User: A lone aspartate sits among several arginines at a site on my target, the Caenorhabditis elegans protein LGG-2. What does a 93-residue minibinder need there?

Target: MSGNRGGSYISGIVPSFKERRPFHERQKDVEEIRSQQPNKVPVIIERFDGERSLPLMDRCKFLVPEHITVAELMSIVRRRLQLHPQQAFFLLVNERSMVSNSMSMSNLYSQERDPDGFVYMVYTSQPAFG

Starting binder: SAEKFREALKKLLDAIGKLYPSFTEQQLENFKRYSEERLEVYKKREDPQERKEAIDNFREVFEDWFNLYSKGIPMSEEIKELFEKLLEELRKQ

The predicted pose of the binder on its target:
């Protein structure tokens, strides 16, 4: 059987970090992280709910040096996913299209952080839908 | 082995379904699928720190998932023990 067509379990099969963890607990996580590592940006990176070809990562919480660019973060995630160099990979922020690859994580944090203090990203093999 | 992981997973989910009627069959099946994908990803990890992070994340997801659907009923000691056995099997991969 080539795939699990019509099943609800292909991707997004358990609730996302934001759906499964209450706001005050997410905020507390960020406060602890920021107190210990103030030069890091706390990021949640999860597989896009409709994704069918990219694997799950082994965690969703990342501490990213504030000086690196979005492009550098994408390289880190590609490595963690063990992606073939030719595999399509896109990183969406706050359910929107990709931000500039040259943007620093500190600038991204100031522009896109959630009220809980995390920046939320999803990865996908396809660019944004319609 | 992978078979022992799947046996431990079945025992855990069967017990949850029996003890916590608020869980739907679809929710249990979804967590089963998630856990099987988690196993496959974990088998490819060689770095000890990444393996530890994967275990910590799997535990956090399980606890969050359980709390979300248990309707406030605390996790029993039986479920905690079954989950720890599942993690033990995962670490052997």
């Amino acid at each position: 059987m080539s795939g699990n067509r019509g099943g609800s379990y292909i991707s997004g099969i358990v609730p996302s970090f934001k759906e499964r963890r209450p706001f005050h607990e997410r905020q507390k996580d960020v406060e602890e992280i920021r107190s210990q590592q103030p030069n890091k940006v706390p990021v949640i990176i999860e597989r896009f709910d409709g994704e069918r070809s990219l694997p799950l990562m082994d965690r969703c919480k990342f501490l990213v040096p504030e000086h690196i660019t979005v492009a550098e973060l994408m390289s880190i995630v590609r490595r963690r996913l063990q992606l073939h160099p030719q595999q399509a990979f896109f990183l969406l922020v706050n359910e929107r299209s990709m931000v500039s690859n040259s943007m620093s994580m500190s600038n991204l944090y100031s522009q896109e952080r959630d009220p809980d203090g995390f920046v939320y990203m999803v990865y996908t093999s396809q660019p944004a839908f319609g | 082995s992978a078979e022992k992981f799947r046996e431990a997973l079945k025992k855990l989910l069967d017990a949850i379904g029996k003890l916590y009627p608020s869980f739907t069959e679809q929710q249990l099946e979804n967590f089963k699928r998630y856990s099987e994908e988690r196993l496959e990803v974990y088998k490819k990890r060689e770095d000890p720190q990444e393996r530890k992070e994967a275990i910590d994340n799997f535990r956090e997801v399980f606890e969050d998932w359980f709390n979300l659907y248990s309707k406030g009923i605390p996790m029993s000691e039986e479920i905690k023990e079954l989950f720890e056995k599942l993690l033990e099997e995962l670490r052997k991969q």

Expert: The structures and binding outcomes here are all computed, not measured. The binder's second helix lies against the target's Ile13, Val14 and Leu56, while its third faces that aspartate, Asp58, and several arginines. Each round compares one binder mutation with the reference, the best design so far.

User: What happens with aspartate 64 to tyrosine?

Expert: Asp64, in helix 3, forms salt bridges with the target's Arg20 and Arg21. Predicted affinity decreases sharply. The mutant cannot be placed reliably, so its contacts are uncertain, but a neutral ring probably cannot replace a charge between two arginines.

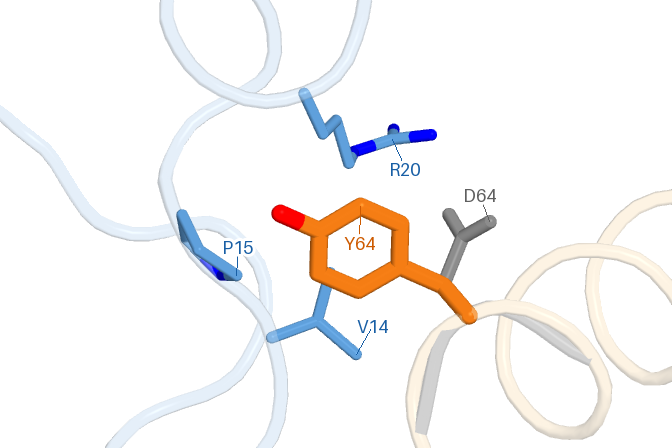
Aspartate 64 (gray) to tyrosine (orange), with the old binder overlaid on the new pose and target Val14, Pro15 and Arg20 in blue. Throughout, dashed lines are the polar contacts of just the one model drawn; the text goes by what most predictions agree on, which may be fewer bonds.

User: And leucine 68 to tyrosine?

Expert: This helix 3 leucine rests against the target's Pro15 and Arg20. Predicted affinity is essentially unchanged. Tyrosine keeps both contacts and reaches the target's Glu19, apparently to little benefit.

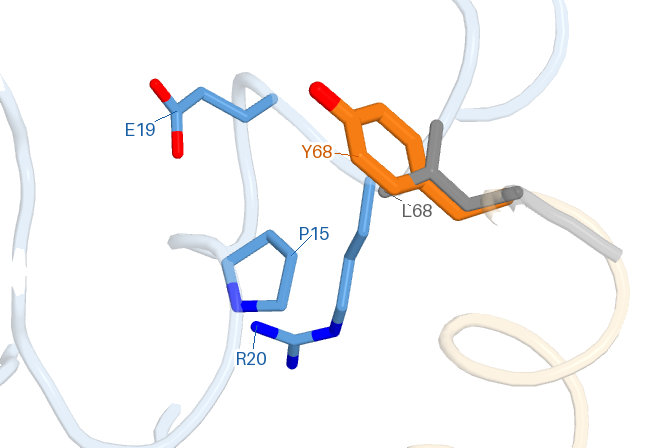
Leucine 68 to tyrosine, with target Pro15, Glu19 and Arg20.

User: What about lysine 10 to glutamate?

Expert: Lys10, in helix 1, has no lasting contact with the target. The modelled interface holds level. Glutamate finds no partner either, which may be why reversing the charge matters little.

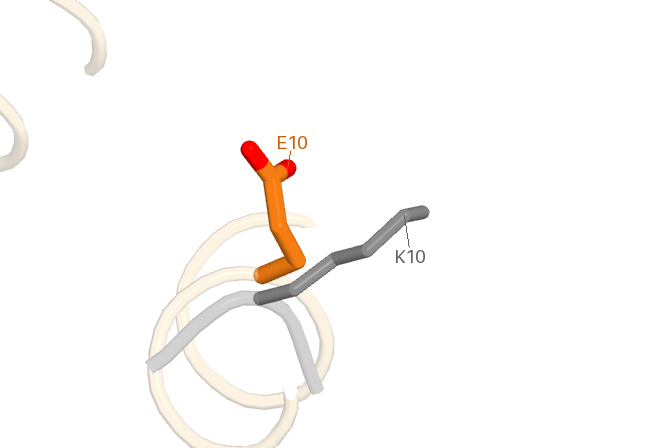
Lysine 10 to glutamate, with no target residue nearby.

User: How does arginine 45 to tyrosine fare?

Expert: From a binder loop, Arg45 lies against the target's Asp58, forms a salt bridge with it, and hydrogen-bonds to the backbone of target Arg80. Predicted affinity decreases slightly. Tyrosine hydrogen-bonds to both partners, probably making up for part of the lost charge pairing.

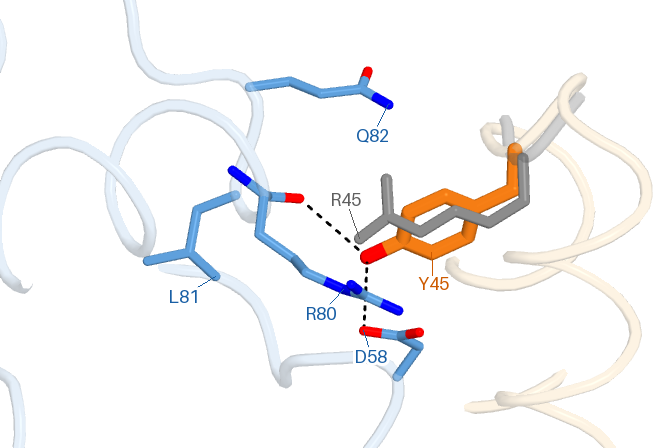
Arginine 45 to tyrosine, with target Asp58 and Arg80.

User: And arginine 45 to leucine?

Expert: This replaces the same links to target Asp58 and Arg80, and the modelled interface deteriorates. Leucine still touches the aspartate, but its hydrocarbon side chain offers neither a salt bridge nor a hydrogen bond, the likely cause.

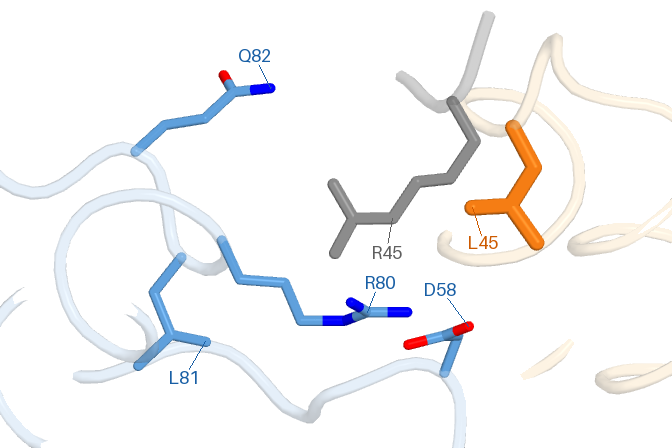
Arginine 45 to leucine, with target Asp58 and Arg80.

User: What does glutamine 49 to glutamate do?

Expert: Gln49, in helix 3, has no regular target partner. Predicted affinity stays about the same. Glutamate has none either, and some polar contacts elsewhere disappear without evident cost.

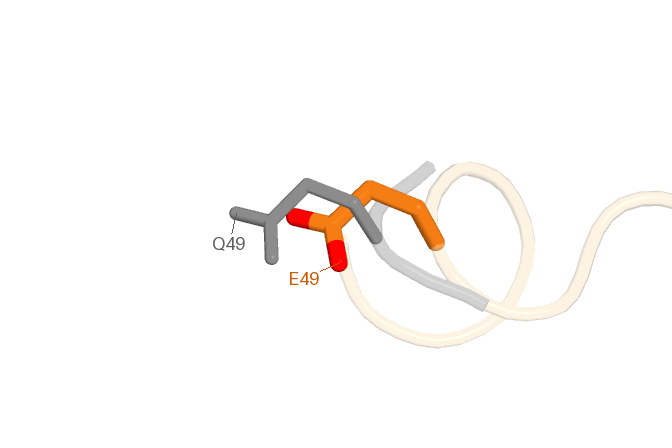
Glutamine 49 to glutamate, with no target residue nearby.

User: What about arginine 45 to isoleucine?

Expert: The loop arginine again starts out linking target Asp58 and Arg80. Predicted affinity decreases. Isoleucine only grazes the aspartate and, like leucine, fares worse than tyrosine, suggesting that this position needs a polar tip.

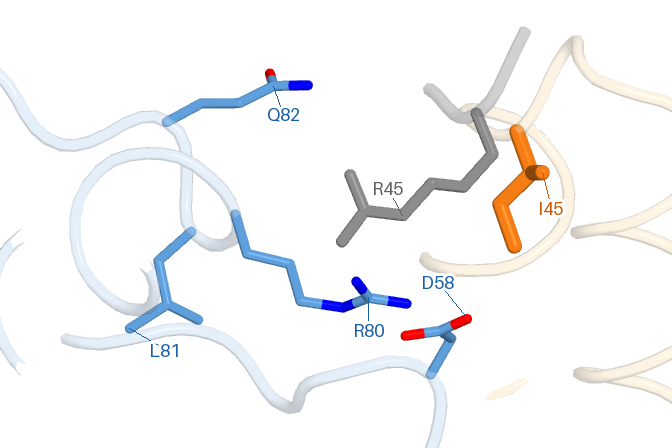
Arginine 45 to isoleucine, with target Asp58 and Arg80.

User: And valine 41 to histidine?

Expert: Val41, in helix 2, lightly brushes the target's Leu56 and Asp58. The modelled interface deteriorates severely. Histidine hydrogen-bonds to the Leu56 backbone, but the binder's Arg45 and Ala54 no longer sit snugly against Asp58. The larger ring may crowd this region.

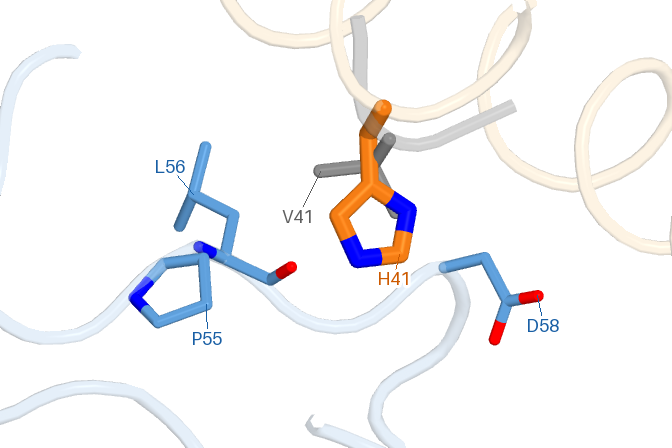
Valine 41 to histidine, with target Pro55, Leu56 and Asp58.

User: How about arginine 33 to lysine?

Expert: Arg33, in helix 2, just reaches the target's Ile13. Predicted affinity increases slightly, and this design replaces the starting one as the reference. Lysine makes no consistent contact in this round, so the contacts do not explain the gain.

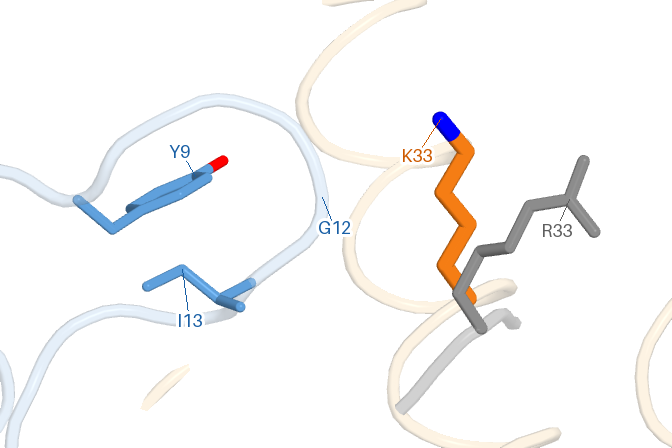
Arginine 33 to lysine, with target Tyr9, Gly12 and Ile13.

User: What comes of glutamate 50 to glutamine?

Expert: Glu50, in helix 3, lies near the target's Asp58, which is also negative. The modelled interface improves slightly, and the reference takes on the mutation. Glutamine, similar in size but neutral, scarcely touches the aspartate and probably relieves repulsion.

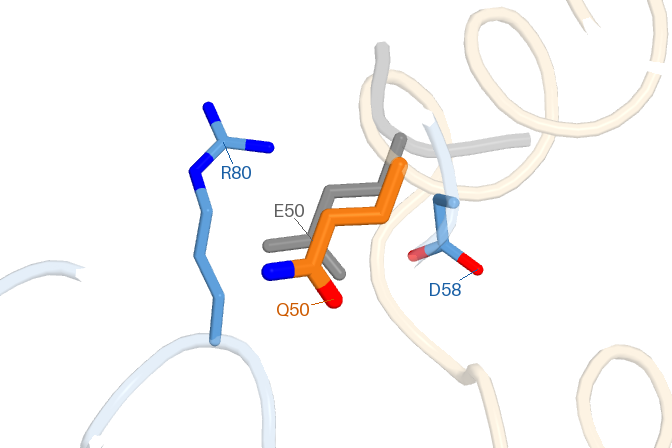
Glutamate 50 to glutamine, with target Asp58 and Arg80.

User: And phenylalanine 23 to valine?

Expert: Phe23 sits in a binder loop without persistent target contact. There is no appreciable change in predicted affinity. Valine also stays off the target, so size here seems unimportant to the interface.

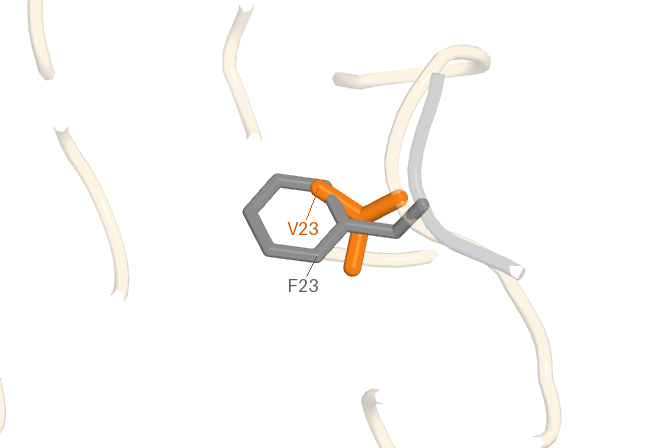
Phenylalanine 23 to valine, with no target residue nearby.

User: What about lysine 33 to phenylalanine?

Expert: In the current reference, this helix 2 lysine skims the target's Ile13. Predicted affinity holds steady, so lysine stays. The ring settles against Ile13, but extra hydrophobic contact here seems to add little.

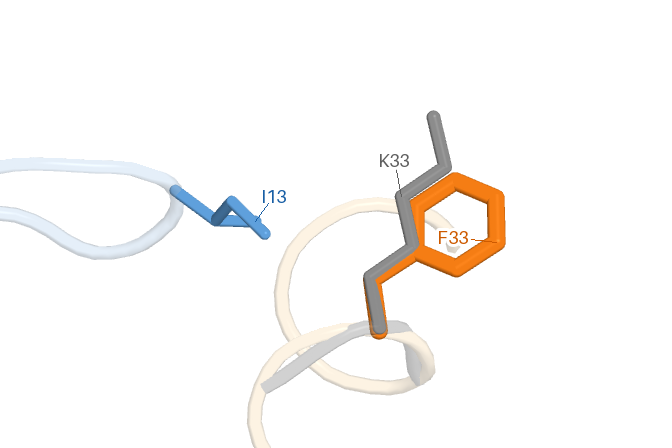
Lysine 33 to phenylalanine, with target Ile13.

User: How does tryptophan 65 to phenylalanine turn out?

Expert: Trp65, in helix 3, grazes the target's Val14 and Pro15. The modelled interface deteriorates. Phenylalanine loses that touch, while binder Glu60 and Leu68 let go of target Lys61 and Arg20, respectively. The larger ring may help position its neighbours.

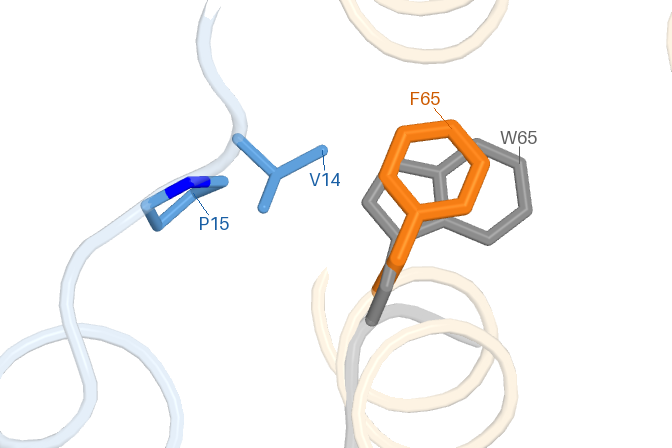
Tryptophan 65 to phenylalanine, with target Val14 and Pro15.

User: And arginine 38 to methionine?

Expert: Arg38, in helix 2, leans on target Leu56 and hydrogen-bonds to the backbone of target Met57. Predicted affinity increases, making this the reference. Methionine lies against both Leu56 and Asp58 of the target, binder Glu37 gains a hydrogen bond to the Leu56 backbone, and binder Val41 closes onto Asp58. A slimmer, flexible side chain plausibly lets the helix fit this target loop more closely.

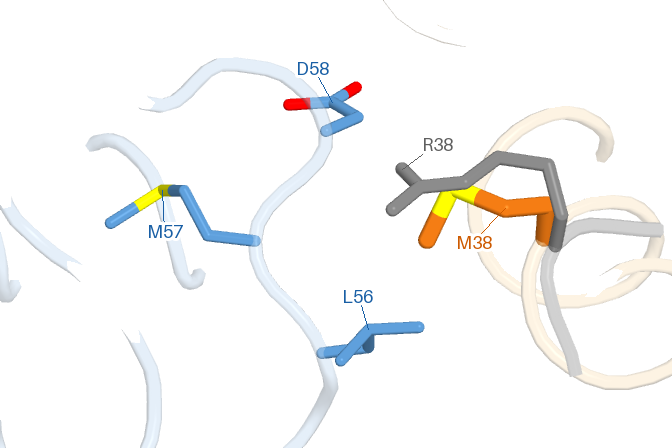
Arginine 38 to methionine, with target Leu56, Met57 and Asp58.

User: What does alanine 54 to arginine do?

Expert: Ala54, in helix 3, sits directly against the target's Asp58. Predicted affinity decreases. Despite its opposite charge, the new arginine hardly meets the aspartate, and binder Arg45 loses its bonds to target Asp58 and Arg80. There is probably too little room for a long side chain.

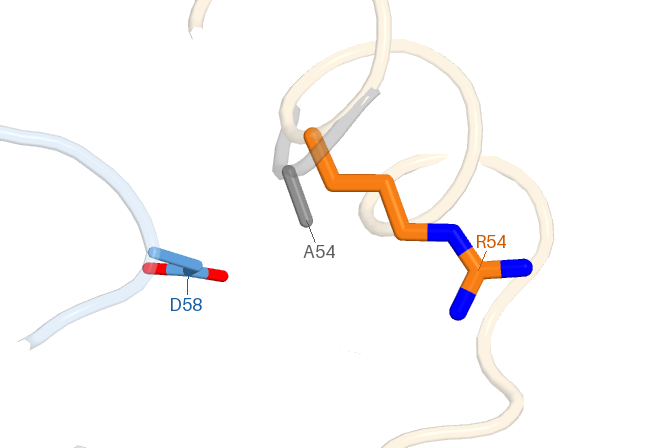
Alanine 54 to arginine, with target Asp58.

User: And isoleucine 55 to valine?

Expert: Ile55, in helix 3, makes no sustained target contact. The modelled interface is about as good as before. Valine makes none either, which probably explains the tolerance.

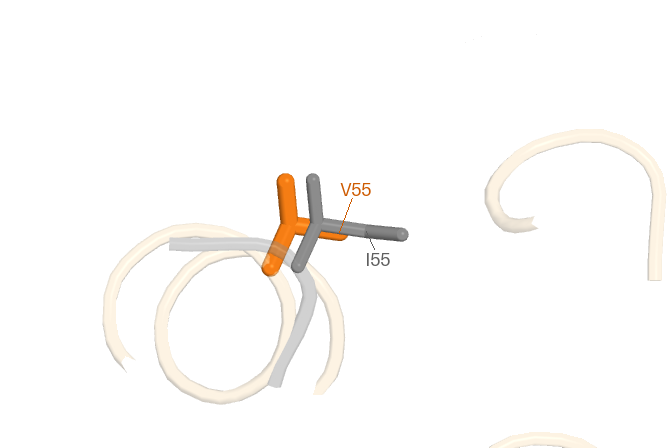
Isoleucine 55 to valine, with no target residue nearby.

User: How about asparagine 57 to glutamine?

Expert: Asn57, in helix 3, rests on the target's Asp58 and Arg59. Predicted affinity barely moves. The longer amide also reaches target Cys60, but binder Asp64 loses its salt bridge to target Arg21, so gains and losses may cancel.

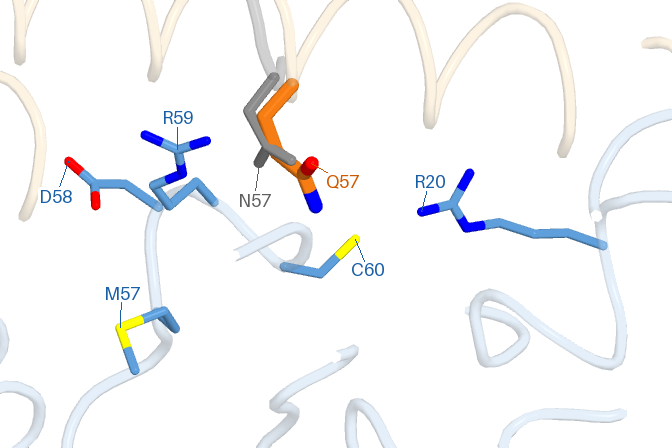
Asparagine 57 to glutamine, with target Asp58, Arg59 and Cys60.

User: What about isoleucine 73 to lysine?

Expert: Ile73, in a binder loop, has no stable target partner. The modelled interface neither improves nor deteriorates noticeably. Lysine finds no partner either, so its charge presumably goes unused.

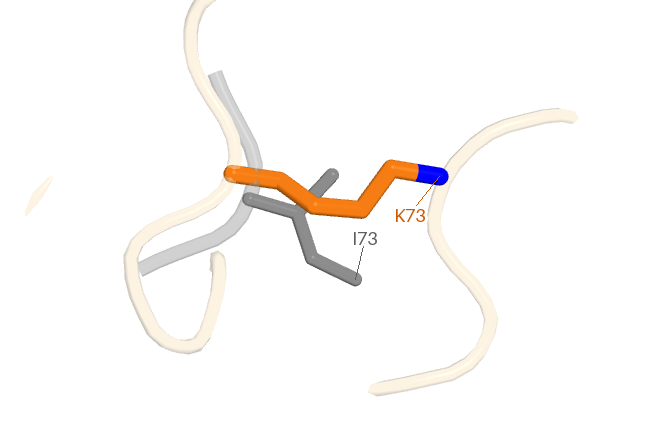
Isoleucine 73 to lysine, with no target residue nearby.

User: And glutamine 26 to glutamate?

Expert: Gln26, in helix 2, does not consistently touch the target. Predicted affinity remains much the same. Glutamate brushes the target's Asn4, probably too lightly to matter.

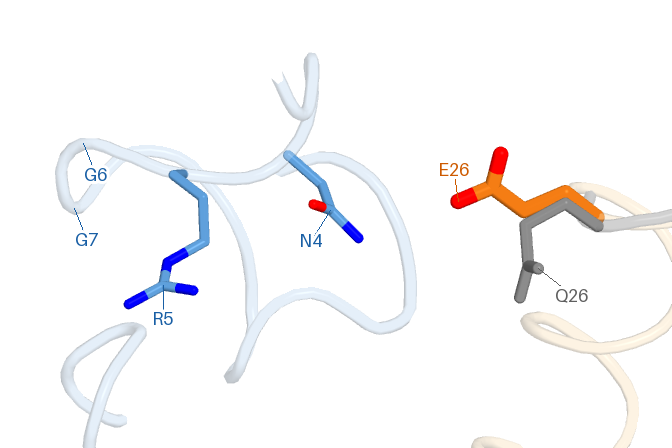
Glutamine 26 to glutamate, with target Asn4 and Arg5.

User: Which design comes out best?

Expert: The one combining arginine 33 to lysine, glutamate 50 to glutamine and arginine 38 to methionine. Its predicted affinity is far higher than the starting binder's, and its interface is modelled with confidence.

Final binder: SAEKFREALKKLLDAIGKLYPSFTEQQLENFKKYSEEMLEVYKKREDPQQRKEAIDNFREVFEDWFNLYSKGIPMSEEIKELFEKLLEELRKQ

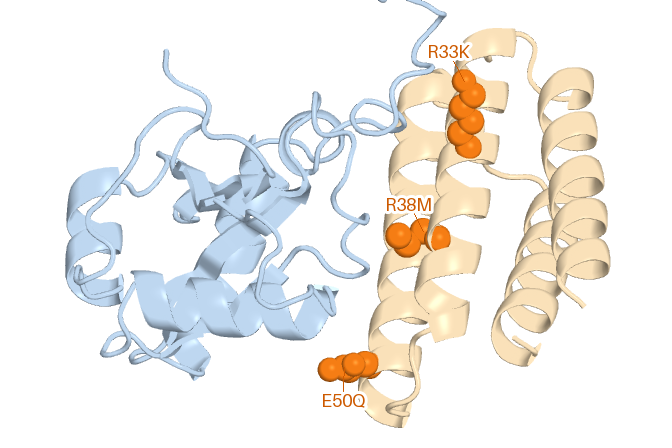
The final complex, with the target pale blue, the binder pale orange and the mutated side chains as orange spheres.

User: So what does this target want from a binder?

Expert: The predictions favor acidic side chains facing the target's arginines. The clearest case is binder Asp64, paired with target Arg20 and Arg21. Binder Glu37, Glu53 and Glu60 also form salt bridges, though no round tests them. Hydrophobic contact comes from binder Tyr34, against target Ile13, Val14 and Leu56, and from binder Leu68 and Tyr69, against target Pro15.

Around the target's Asp58, the predictions favor a close fit from the binder: flexible methionine at 38, small side chains at 41 and 54, a neutral amide at 50, and arginine at 45 to supply the opposite charge. Elsewhere they prefer tryptophan to phenylalanine at 65 and, slightly, lysine to arginine at 33.

They argue against trading the binder's acid at 64 for a ring, placing a purely hydrophobic residue at 45, or adding bulk at 41 or 54, even when it brings a hydrogen bond or a complementary charge.